# Tuning an antibody against a Streptomyces DUF3052 protein

The target is a DUF3052 domain-containing protein from Streptomyces longisporoflavus.

Target sequence: MSETARQASSGRDLAERLGFEPSQTVLVFGRGGECDQALRASIEEVTGAEVVNEEYADAVDVVLLWWRRDDGDLRDTLTRAKESLADGGRIWLLTPKVEHDGYVDPSEINDSGQAAGLGQTSSITLTRNWLAACLQPPAVM

Starting antibody Fv, numbered sequentially along each chain: VH: QVQLQQSGAELVRPGTSVKVSCKASGYTFSIFLIEWIKQRPGQGLEWIGVIFPGSGSTNYNEKFRVKATLTADKSSSTAYMQLSSLTSDDSAVYFCARGSFMYWGQGTLVTVSA VL: DIVMTQAAPSVPVTPGESVSISCRSSKSLLSDLGINYLFWFLQRPGQSPQVLIYRASKRFSGVPDRFSGSGSGTAFTLRISRVEAEDVGVYYCMQDEELPYTFGSGTRLEIK

Backbone model:
């Protein structure tokens, strides 16, 4: 039985949940959780591109934003993340589940998103410890 | 526009080495993986391996681990594949492709002739 | 290694008609979340392969809708409706479920 086969299959699971596609560019921002390295590897396997940090100058297709309640002003951070997006891009906001330190109230996510000009389009449980909310700018006519 | 421009055809002797280049333009070279693929005339395609240009890390098809060496030069946005100890079985067209296989170079014909 | 089998080395077709090309894998390409890791490529004479379909059924940008992919697990089909002269070439399936990535032997589309 090949370890490569099982690792490749399980390694793409997180990226599949977040809807990553081949050739997408991904900026990762914030203090990653315990699954950060697994998520990055998962994304890179699907997209064929290494994830980038905030030093990357060009627009990206997806911003992954690790966020905990006390990490500052969510609205301001979402506004900066939105500025990094290419047309049709999205933000995945990663926050702790309610039973963990740094939980972010769903109403705060919605309010901060709207204040930054973003609508929440979906929310999923990413892992045992993390929720993921998808935020997008309004569609361009 | 994404473009991968490969070096020209090579005619080489058995037992020597050859180095094929793949110059990228139209995107940030260092963040996209480069795949290498072999096609013998009238035959199918074989995946050789992949290079991560940012780190220089590689992953090879075991069939090619001794045969092929993949490198990348970030300053020139160029990926390289070196084939060593050439035999007639190495005569093929070699392609580079950007990760996810969505963009391919034009191919480089390598002919190994005694 | 996963073996990819394209049983037909060539398939004749009359222009304007439809054709199907089959591909089988020695192991399932279906992920736990229901994604099939299979590509279809077309290589026209003298050209590089170009992607047509990824994830078994998704068309790459710019690929005409007369190309469609179907199947799951170990059996996959590429269908080409209303075949045109520009569709002549060799069609390859490829799995990217696990390393090493492997290709089928190709199916040549021939206009009669």
């Amino acid at each position: 039985m090949s370890e490569t086969a099982r690792q490749a299959s399980s390694g793409r699971d997180l990226a599949e949940r977040l809807g990553f596609e081949p050739s997408q560019t991904v900026l990762v921002f914030g203090r990653g959780g315990e699954c950060d390295q697994a998520l990055r590897a998962s994304i890179e396997e699907v997209t064929g591109a290494e994830v980038v940090n905030e030093e990357y100058a060009d627009a990206v297709d997806v911003v992954l934003l690790w966020w905990r309640r006390d990490d500052g002003d969510l609205r301001d951070t979402l506004t900066r993340a939105k500025e990094s997006l290419a047309d049709g891009g999205r933000i995945w906001l990663l926050t702790p589940k309610v039973e963990h330190d740094g939980y972010v109230d769903p109403s705060e996510i919605n309010d901060s998103g709207q204040a930054a000009g973003l609508g929440q389009t979906s929310s999923i449980t990413l892992t045992r410890n993390w929720l993921a909310a998808c935020l997008q700018p309004p569609a361009v006519m | 526009q994404v473009q991968l421009q490969q070096s020209g055809a090579e005619l080489v002797r058995p037992g020597t080495s050859v180095k094929v280049s793949c110059k990228a333009s139209g995107y940030t070279f260092s963040i996209f993986l480069i795949e290498w693929i072999k096609q013998r005339p009238g035959q199918g395609l074989e995946w050789i391996g992949v290079i991560f240009p940012g780190s220089g890390s590689t992953n090879y098809n075991e069939k090619f681990r001794v045969k092929a060496t993949l490198t990348a030069d970030k300053s020139s946005s160029t990926a390289y594949m070196q084939l060593s100890s050439l035999t007639s079985d190495d005569s093929a067209v070699y392609f580079c492709a950007r990760g996810s296989f969505m963009y391919w170079g034009q191919g480089t014909l390598v002919t190994v002739s005694a | 290694d996963i073996v990819m089998t394209q049983a037909a080395p060539s398939v004749p077709v009359t222009p304007g008609e439809s054709v199907s090309i089959s591909c089988r894998s020695s192991k399932s390409l279906l992920s736990d979340l229901g994604i099939n890791y299979l590509f279809w490529f077309l290589q026209r004479p003298g050209q590089s392969p170009q992607v047509l379909i990824y994830r078994a059924s998704k068309r790459f940008s710019g690929v005409p809708d007369r190309f469609s992919g179907s199947g799951s697990g170990t059996a996959f089909t590429l269908r080409i409706s209303r075949v045109e002269a520009e569709d002549v070439g060799v069609y390859y399936c490829m799995q990217d479920e696990e390393l090493p990535y492997t290709f089928g032997s190709g199916t040549r589309l021939e206009i009669k």

Every structure and binding outcome here is a computed prediction, not a measurement.

## The light chain at target E16 and E21

Does L:R55M leave the antibody's predicted affinity intact? Light-chain residues carry L:, heavy-chain residues H:, and target residues no prefix. In the starting design, our current lead, L:R55 of CDR-L2 hydrogen bonds to the backbone of F20 and forms a salt bridge with E21.

Result: No, predicted affinity drops sharply. The candidate has no reliable binding pose. Methionine offers neither a positive charge nor a side-chain hydrogen bond donor, so it probably cannot hold this acidic loop as arginine does.

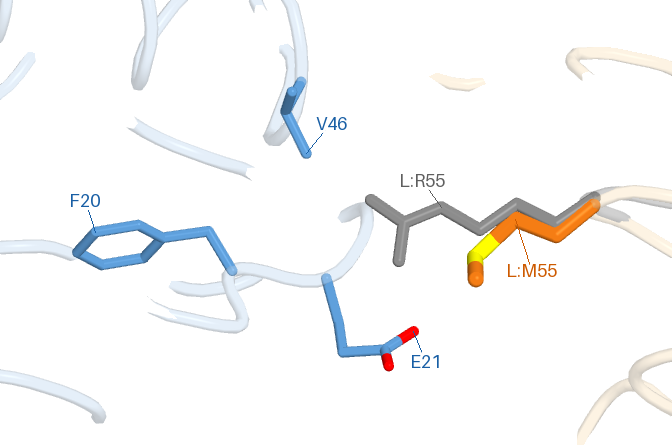
L:R55M overlaid on the earlier pose, with the old side chain in gray, the new one in orange, and target F20, E21 and V46 in blue. In every panel, a dashed line is a polar contact in that particular model; the text follows the consensus of the predictions, so the two can differ.

Will L:I35F + L:Y54G let the antibody engage the target more strongly in the model? L:I35, in CDR-L1, rests against E16. The framework residue L:Y54 hydrogen bonds to E21 and lies against P22.

Result: No, it is predicted to bind far less strongly. No dependable pose emerges. Glycine removes both ring and hydroxyl, while phenylalanine may crowd E16. Either replacement could be responsible.

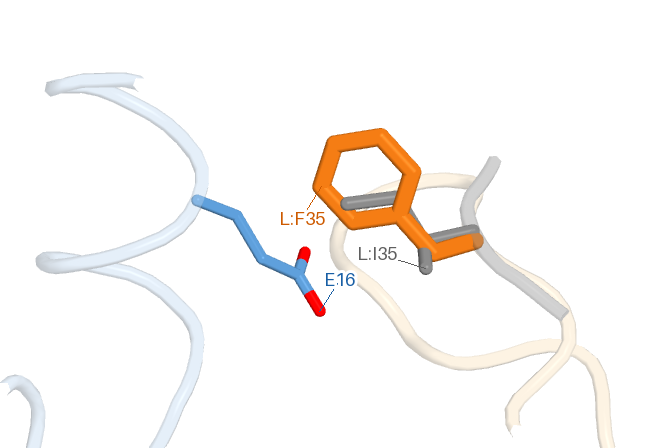
L:I35F overlaid on the earlier pose, beside target E16.

## The CDR3 loops

Would you keep the H:R98S + L:L99F candidate or drop it? H:R98, in CDR-H3, only grazes S23, and L:L99, in CDR-L3, has no consistent contact with the target.

Result: Drop it; predicted binding suffers. Neither new residue settles against the target, so the contacts do not explain the loss.

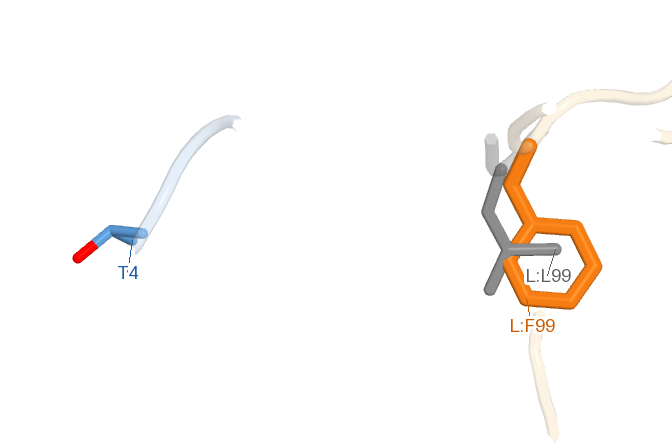
L:L99F, shown with target T4.

Good or bad for predicted binding: H:S100M + L:D96E? H:S100, in CDR-H3, touches P22 and hydrogen bonds to S23. L:D96, in CDR-L3, hydrogen bonds to R12 through its own backbone.

Result: Good. Predicted binding improves, and this candidate becomes the current lead. H:M100 gives up the S23 bond but extends across P22, T47 and G48, while L:E96 keeps the backbone bond. A flexible, nonpolar chain bridging these stretches of the target is a plausible reason, though the replacements are not tested separately.

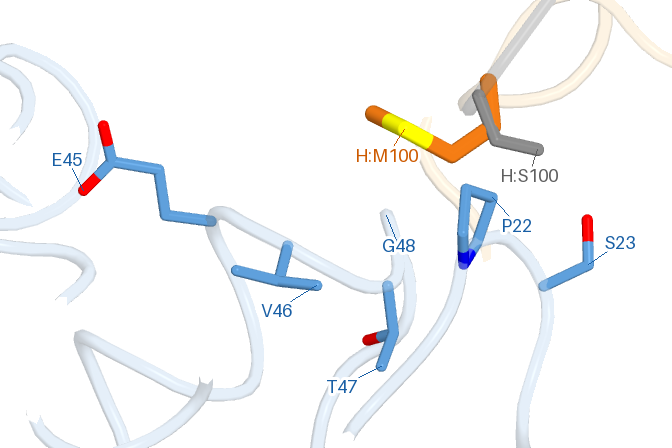
H:S100M among target P22, S23, V46, T47 and G48.

## CDR-H1 and the surrounding loops

Does H:I31L + L:S31P leave modelled affinity intact? H:I31, in CDR-H1, makes a backbone-to-backbone hydrogen bond with E50 and nestles against V52 and Y56. L:S31, in CDR-L1, hydrogen bonds to E16.

Result: No, modelled affinity falls far below that of the current lead. The pose is too uncertain to read. Proline removes the serine hydroxyl and may distort the loop, and leucine's different branching may fit less well, but their effects cannot be separated.

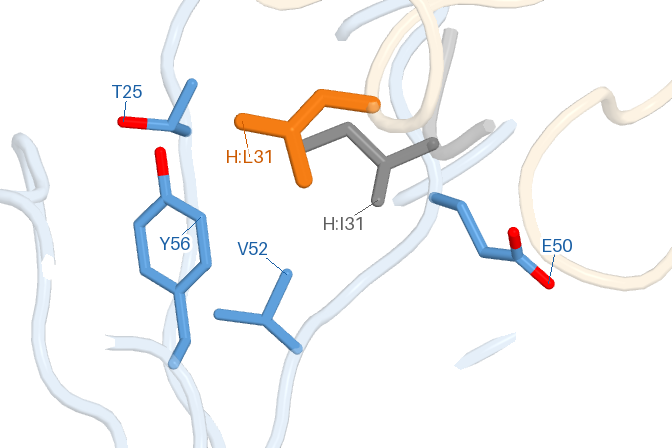
H:I31L with target T25, E50, V52 and Y56.

Will H:T28Y + H:M100Y strengthen the predicted grip on the target? H:T28, in CDR-H1, sits against Y56, and H:M100 spans P22, T47 and G48.

Result: No, the predicted grip weakens. H:Y28 still meets Y56. H:Y100 touches R6, P22, E45, V46 and T47 and hydrogen bonds to the E45 backbone, but it leaves G48, and L:E97 loses its hydrogen bond to S9. The bulky rings may gain local contact at the expense of the overall fit.

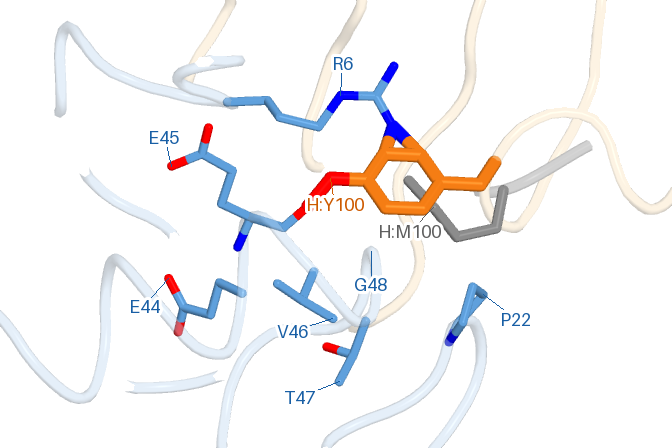
H:M100Y with target R6, P22 and E44 through G48.

Is H:I31A + L:E96Y one to keep or drop? H:I31 leans on V52 and Y56 while its backbone pairs with that of E50. The backbone of L:E96 bonds to R12.

Result: Drop it; computed binding suffers. Both backbone bonds survive, but H:A31 no longer reaches V52 or Y56. L:Y96 lies against R12, whose salt bridge with L:E97 disappears. The lost nonpolar contact, the lost charge pair or both probably outweigh a new contact between H:F52 and E44.

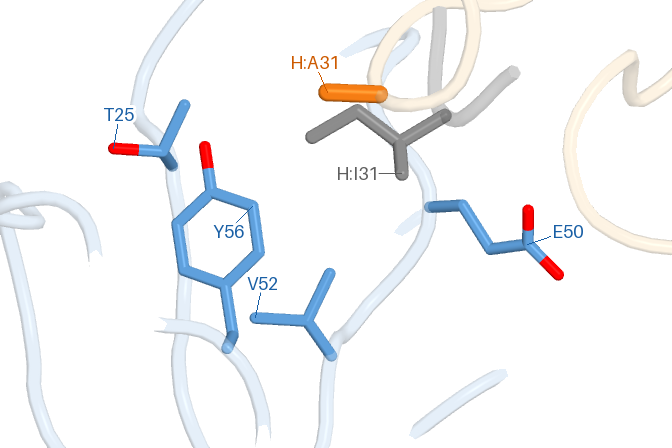
H:I31A with target T25, E50, V52 and Y56.

Good or bad for modelled binding: H:L33Q? This CDR-H1 leucine sits against G48, and their backbones share a hydrogen bond.

Result: Good. Modelled binding improves, and H:Q33 joins the current lead. Its contacts match those of leucine, so they leave the gain unexplained. A polar amide may simply suit this acidic neighborhood better.

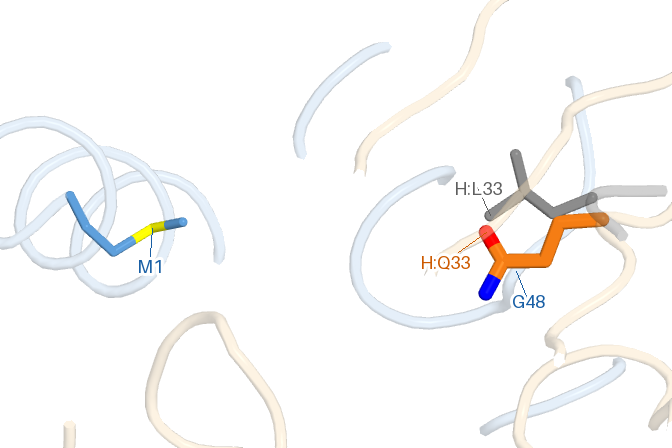
H:L33Q with target M1 and G48.

## Around target E16, P22 and S23

Does predicted affinity survive H:G99F + L:I35V? H:G99, in CDR-H3, just brushes S23, T47 and G48, while L:I35 rests on E16.

Result: No, predicted affinity drops steeply. H:F99 presses against S23, and L:V35 still touches E16. Contacts even appear elsewhere: H:T28 hydrogen bonds to Y56, H:S55 hydrogen bonds to E50, and H:F52 touches E50. None of this explains the loss. One possibility is that CDR-H3 needs glycine's small size or backbone freedom.

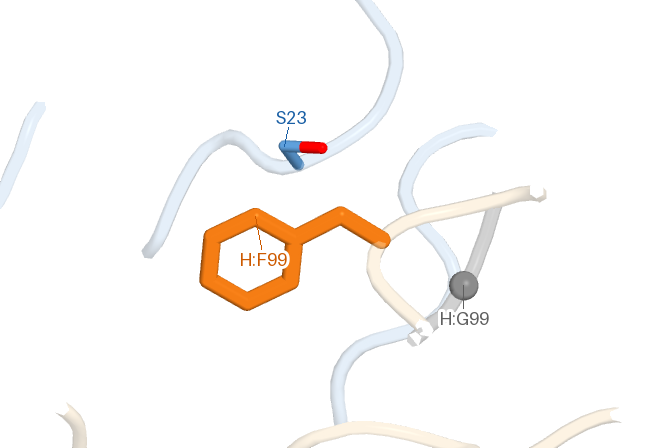
H:G99F beside target S23.

Will L:Y54W + L:P100L make the modelled antibody bind more strongly? L:Y54 lies against E21 and P22 and hydrogen bonds to E21. L:P100, in CDR-L3, makes no lasting target contact.

Result: No, it is expected to bind much less strongly. The pose shifts, and L:W54 touches P22 and V46 without the E21 bond. H:M100 trades G48 for more contact with V46 and T47, and L:R55 gains a salt bridge to E16, but H:M102 leaves P22 and L:S31 loses its bond to E16. The larger ring may displace the antibody, or removing proline may reshape CDR-L3.

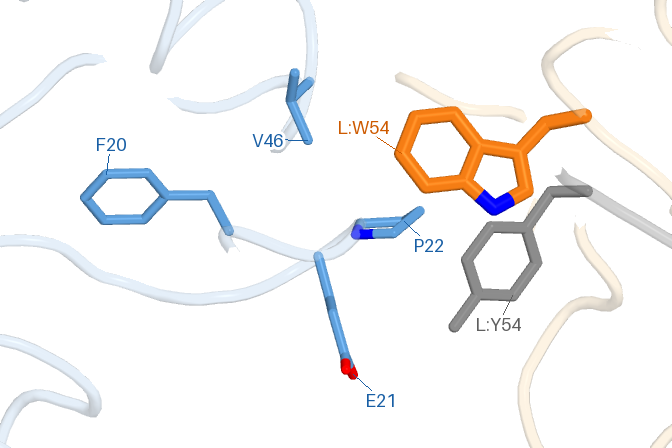
L:Y54W with target F20, E21, P22 and V46.

Would you keep L:I35M or drop it? Here the isoleucine that touches E16 is replaced on its own.

Result: Either way; predicted binding hardly shifts, and the current lead keeps isoleucine. Methionine also rests on E16, suggesting that another nonpolar chain of similar size can do the job.

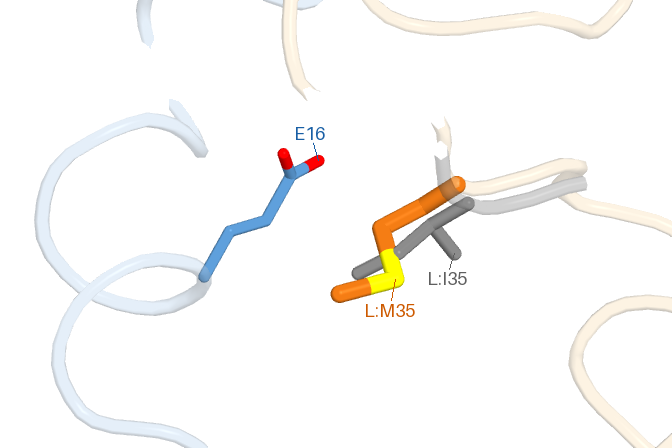
L:I35M beside target E16.

## The CDR2 loops and CDR-L3

Good or bad for computed binding: H:S55R + L:E96L? H:S55, in CDR-H2, makes only glancing contact with E50, and L:E96 holds R12 through its backbone.

Result: Good. Computed binding improves, and both replacements enter the current lead. H:R55 forms a salt bridge with E44, and L:L96 retains the backbone bond. In addition, H:T28 hydrogen bonds to Y56, H:F52 meets E44, and H:M100 reaches V46. Pairing a positive charge with an acidic helix is a likely contributor, although leucine may also help.

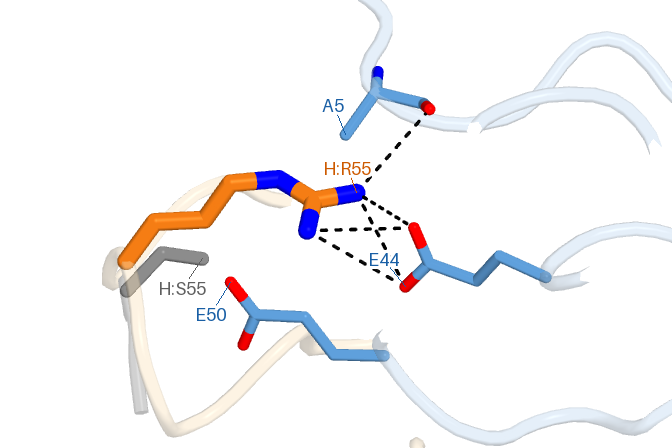
H:S55R with target A5, E44 and E50.

Does H:F52Y + L:L99M leave predicted affinity intact? H:F52, in CDR-H2, lies against A5 and E44, while L:L99 now skims R6.

Result: Yes, predicted affinity is about the same, and the current lead stays. H:Y52 keeps the contact with E44 but not A5, and L:M99 has no persistent partner. The shared aromatic ring may be what counts at H:52, with no evident benefit from the hydroxyl.

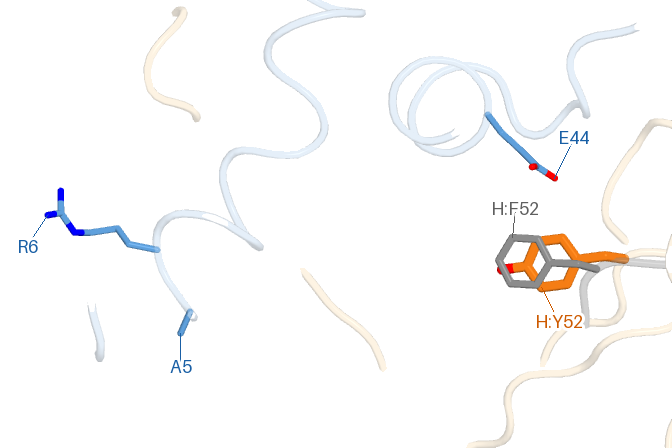
H:F52Y with target A5, R6 and E44.

Will L:R55P let the antibody engage more strongly in the prediction? In the current lead, this CDR-L2 arginine hydrogen bonds to the F20 backbone.

Result: No, it is predicted to bind less strongly, so arginine stays. Proline makes no stable target contact. Although H:R55 gains a salt bridge with E50, H:M100 leaves G48, L:Y54 loses its E21 bond, and L:E97 loses its backbone bond to R12. As with methionine here, the missing hydrogen bond donor probably loosens the hold on the target loop.

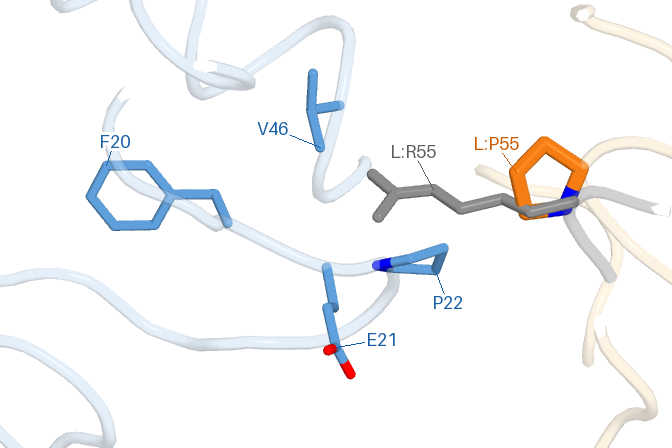
L:R55P with target F20, E21, P22 and V46.

## The whole interface

The best design carries H:L33Q + H:S55R + H:S100M + L:D96L. It is predicted to bind far better than the starting antibody, and its interface is modelled with confidence.

Final sequence: VH: QVQLQQSGAELVRPGTSVKVSCKASGYTFSIFQIEWIKQRPGQGLEWIGVIFPGRGSTNYNEKFRVKATLTADKSSSTAYMQLSSLTSDDSAVYFCARGMFMYWGQGTLVTVSA VL: DIVMTQAAPSVPVTPGESVSISCRSSKSLLSDLGINYLFWFLQRPGQSPQVLIYRASKRFSGVPDRFSGSGSGTAFTLRISRVEAEDVGVYYCMQLEELPYTFGSGTRLEIK

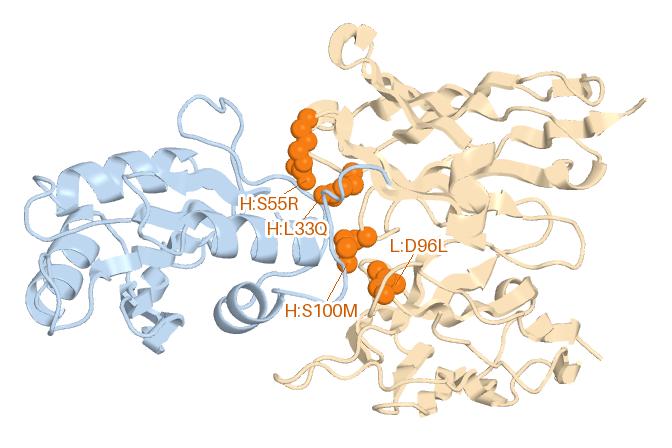
The final complex, with the target in pale blue, the antibody in pale orange, and side chains that differ from the start as orange spheres.

On the light chain, the predictions favor hydrogen bond donors and positive charge facing the target's acidic residues. L:Y54, L:R55 and L:K58 hold the loop from F20 to P22, with the clearest evidence for the arginine. L:S31 and L:Y37 bond to E16, flanked by nonpolar L:L33 and either isoleucine or methionine at L:35. Target R12 pairs with acidic L:E97 and with the backbone of L:96, which needs no charge.

On the heavy chain, they favor glutamine at H:33 and arginine at H:55, both bonded to E44 in the final model, beside an aromatic ring at H:52. Flexible H:M100 covers P22 and V46 through G48, and H:I31 covers V52 and Y56. The CDR-H1 backbone pairs with G48 and E50, while H:E35 and L:Y101 hold R6.

The predictions argue against removing L:R55. Less directly, since the evidence comes from paired replacements, they discourage replacing L:Y54, L:S31 or H:I31, or putting aromatic rings at H:99, H:100 or L:96. Extra contact alone is a poor guide: the favored designs add reach or complementary charge while keeping the polar bonds to R12, E16 and E21 in place.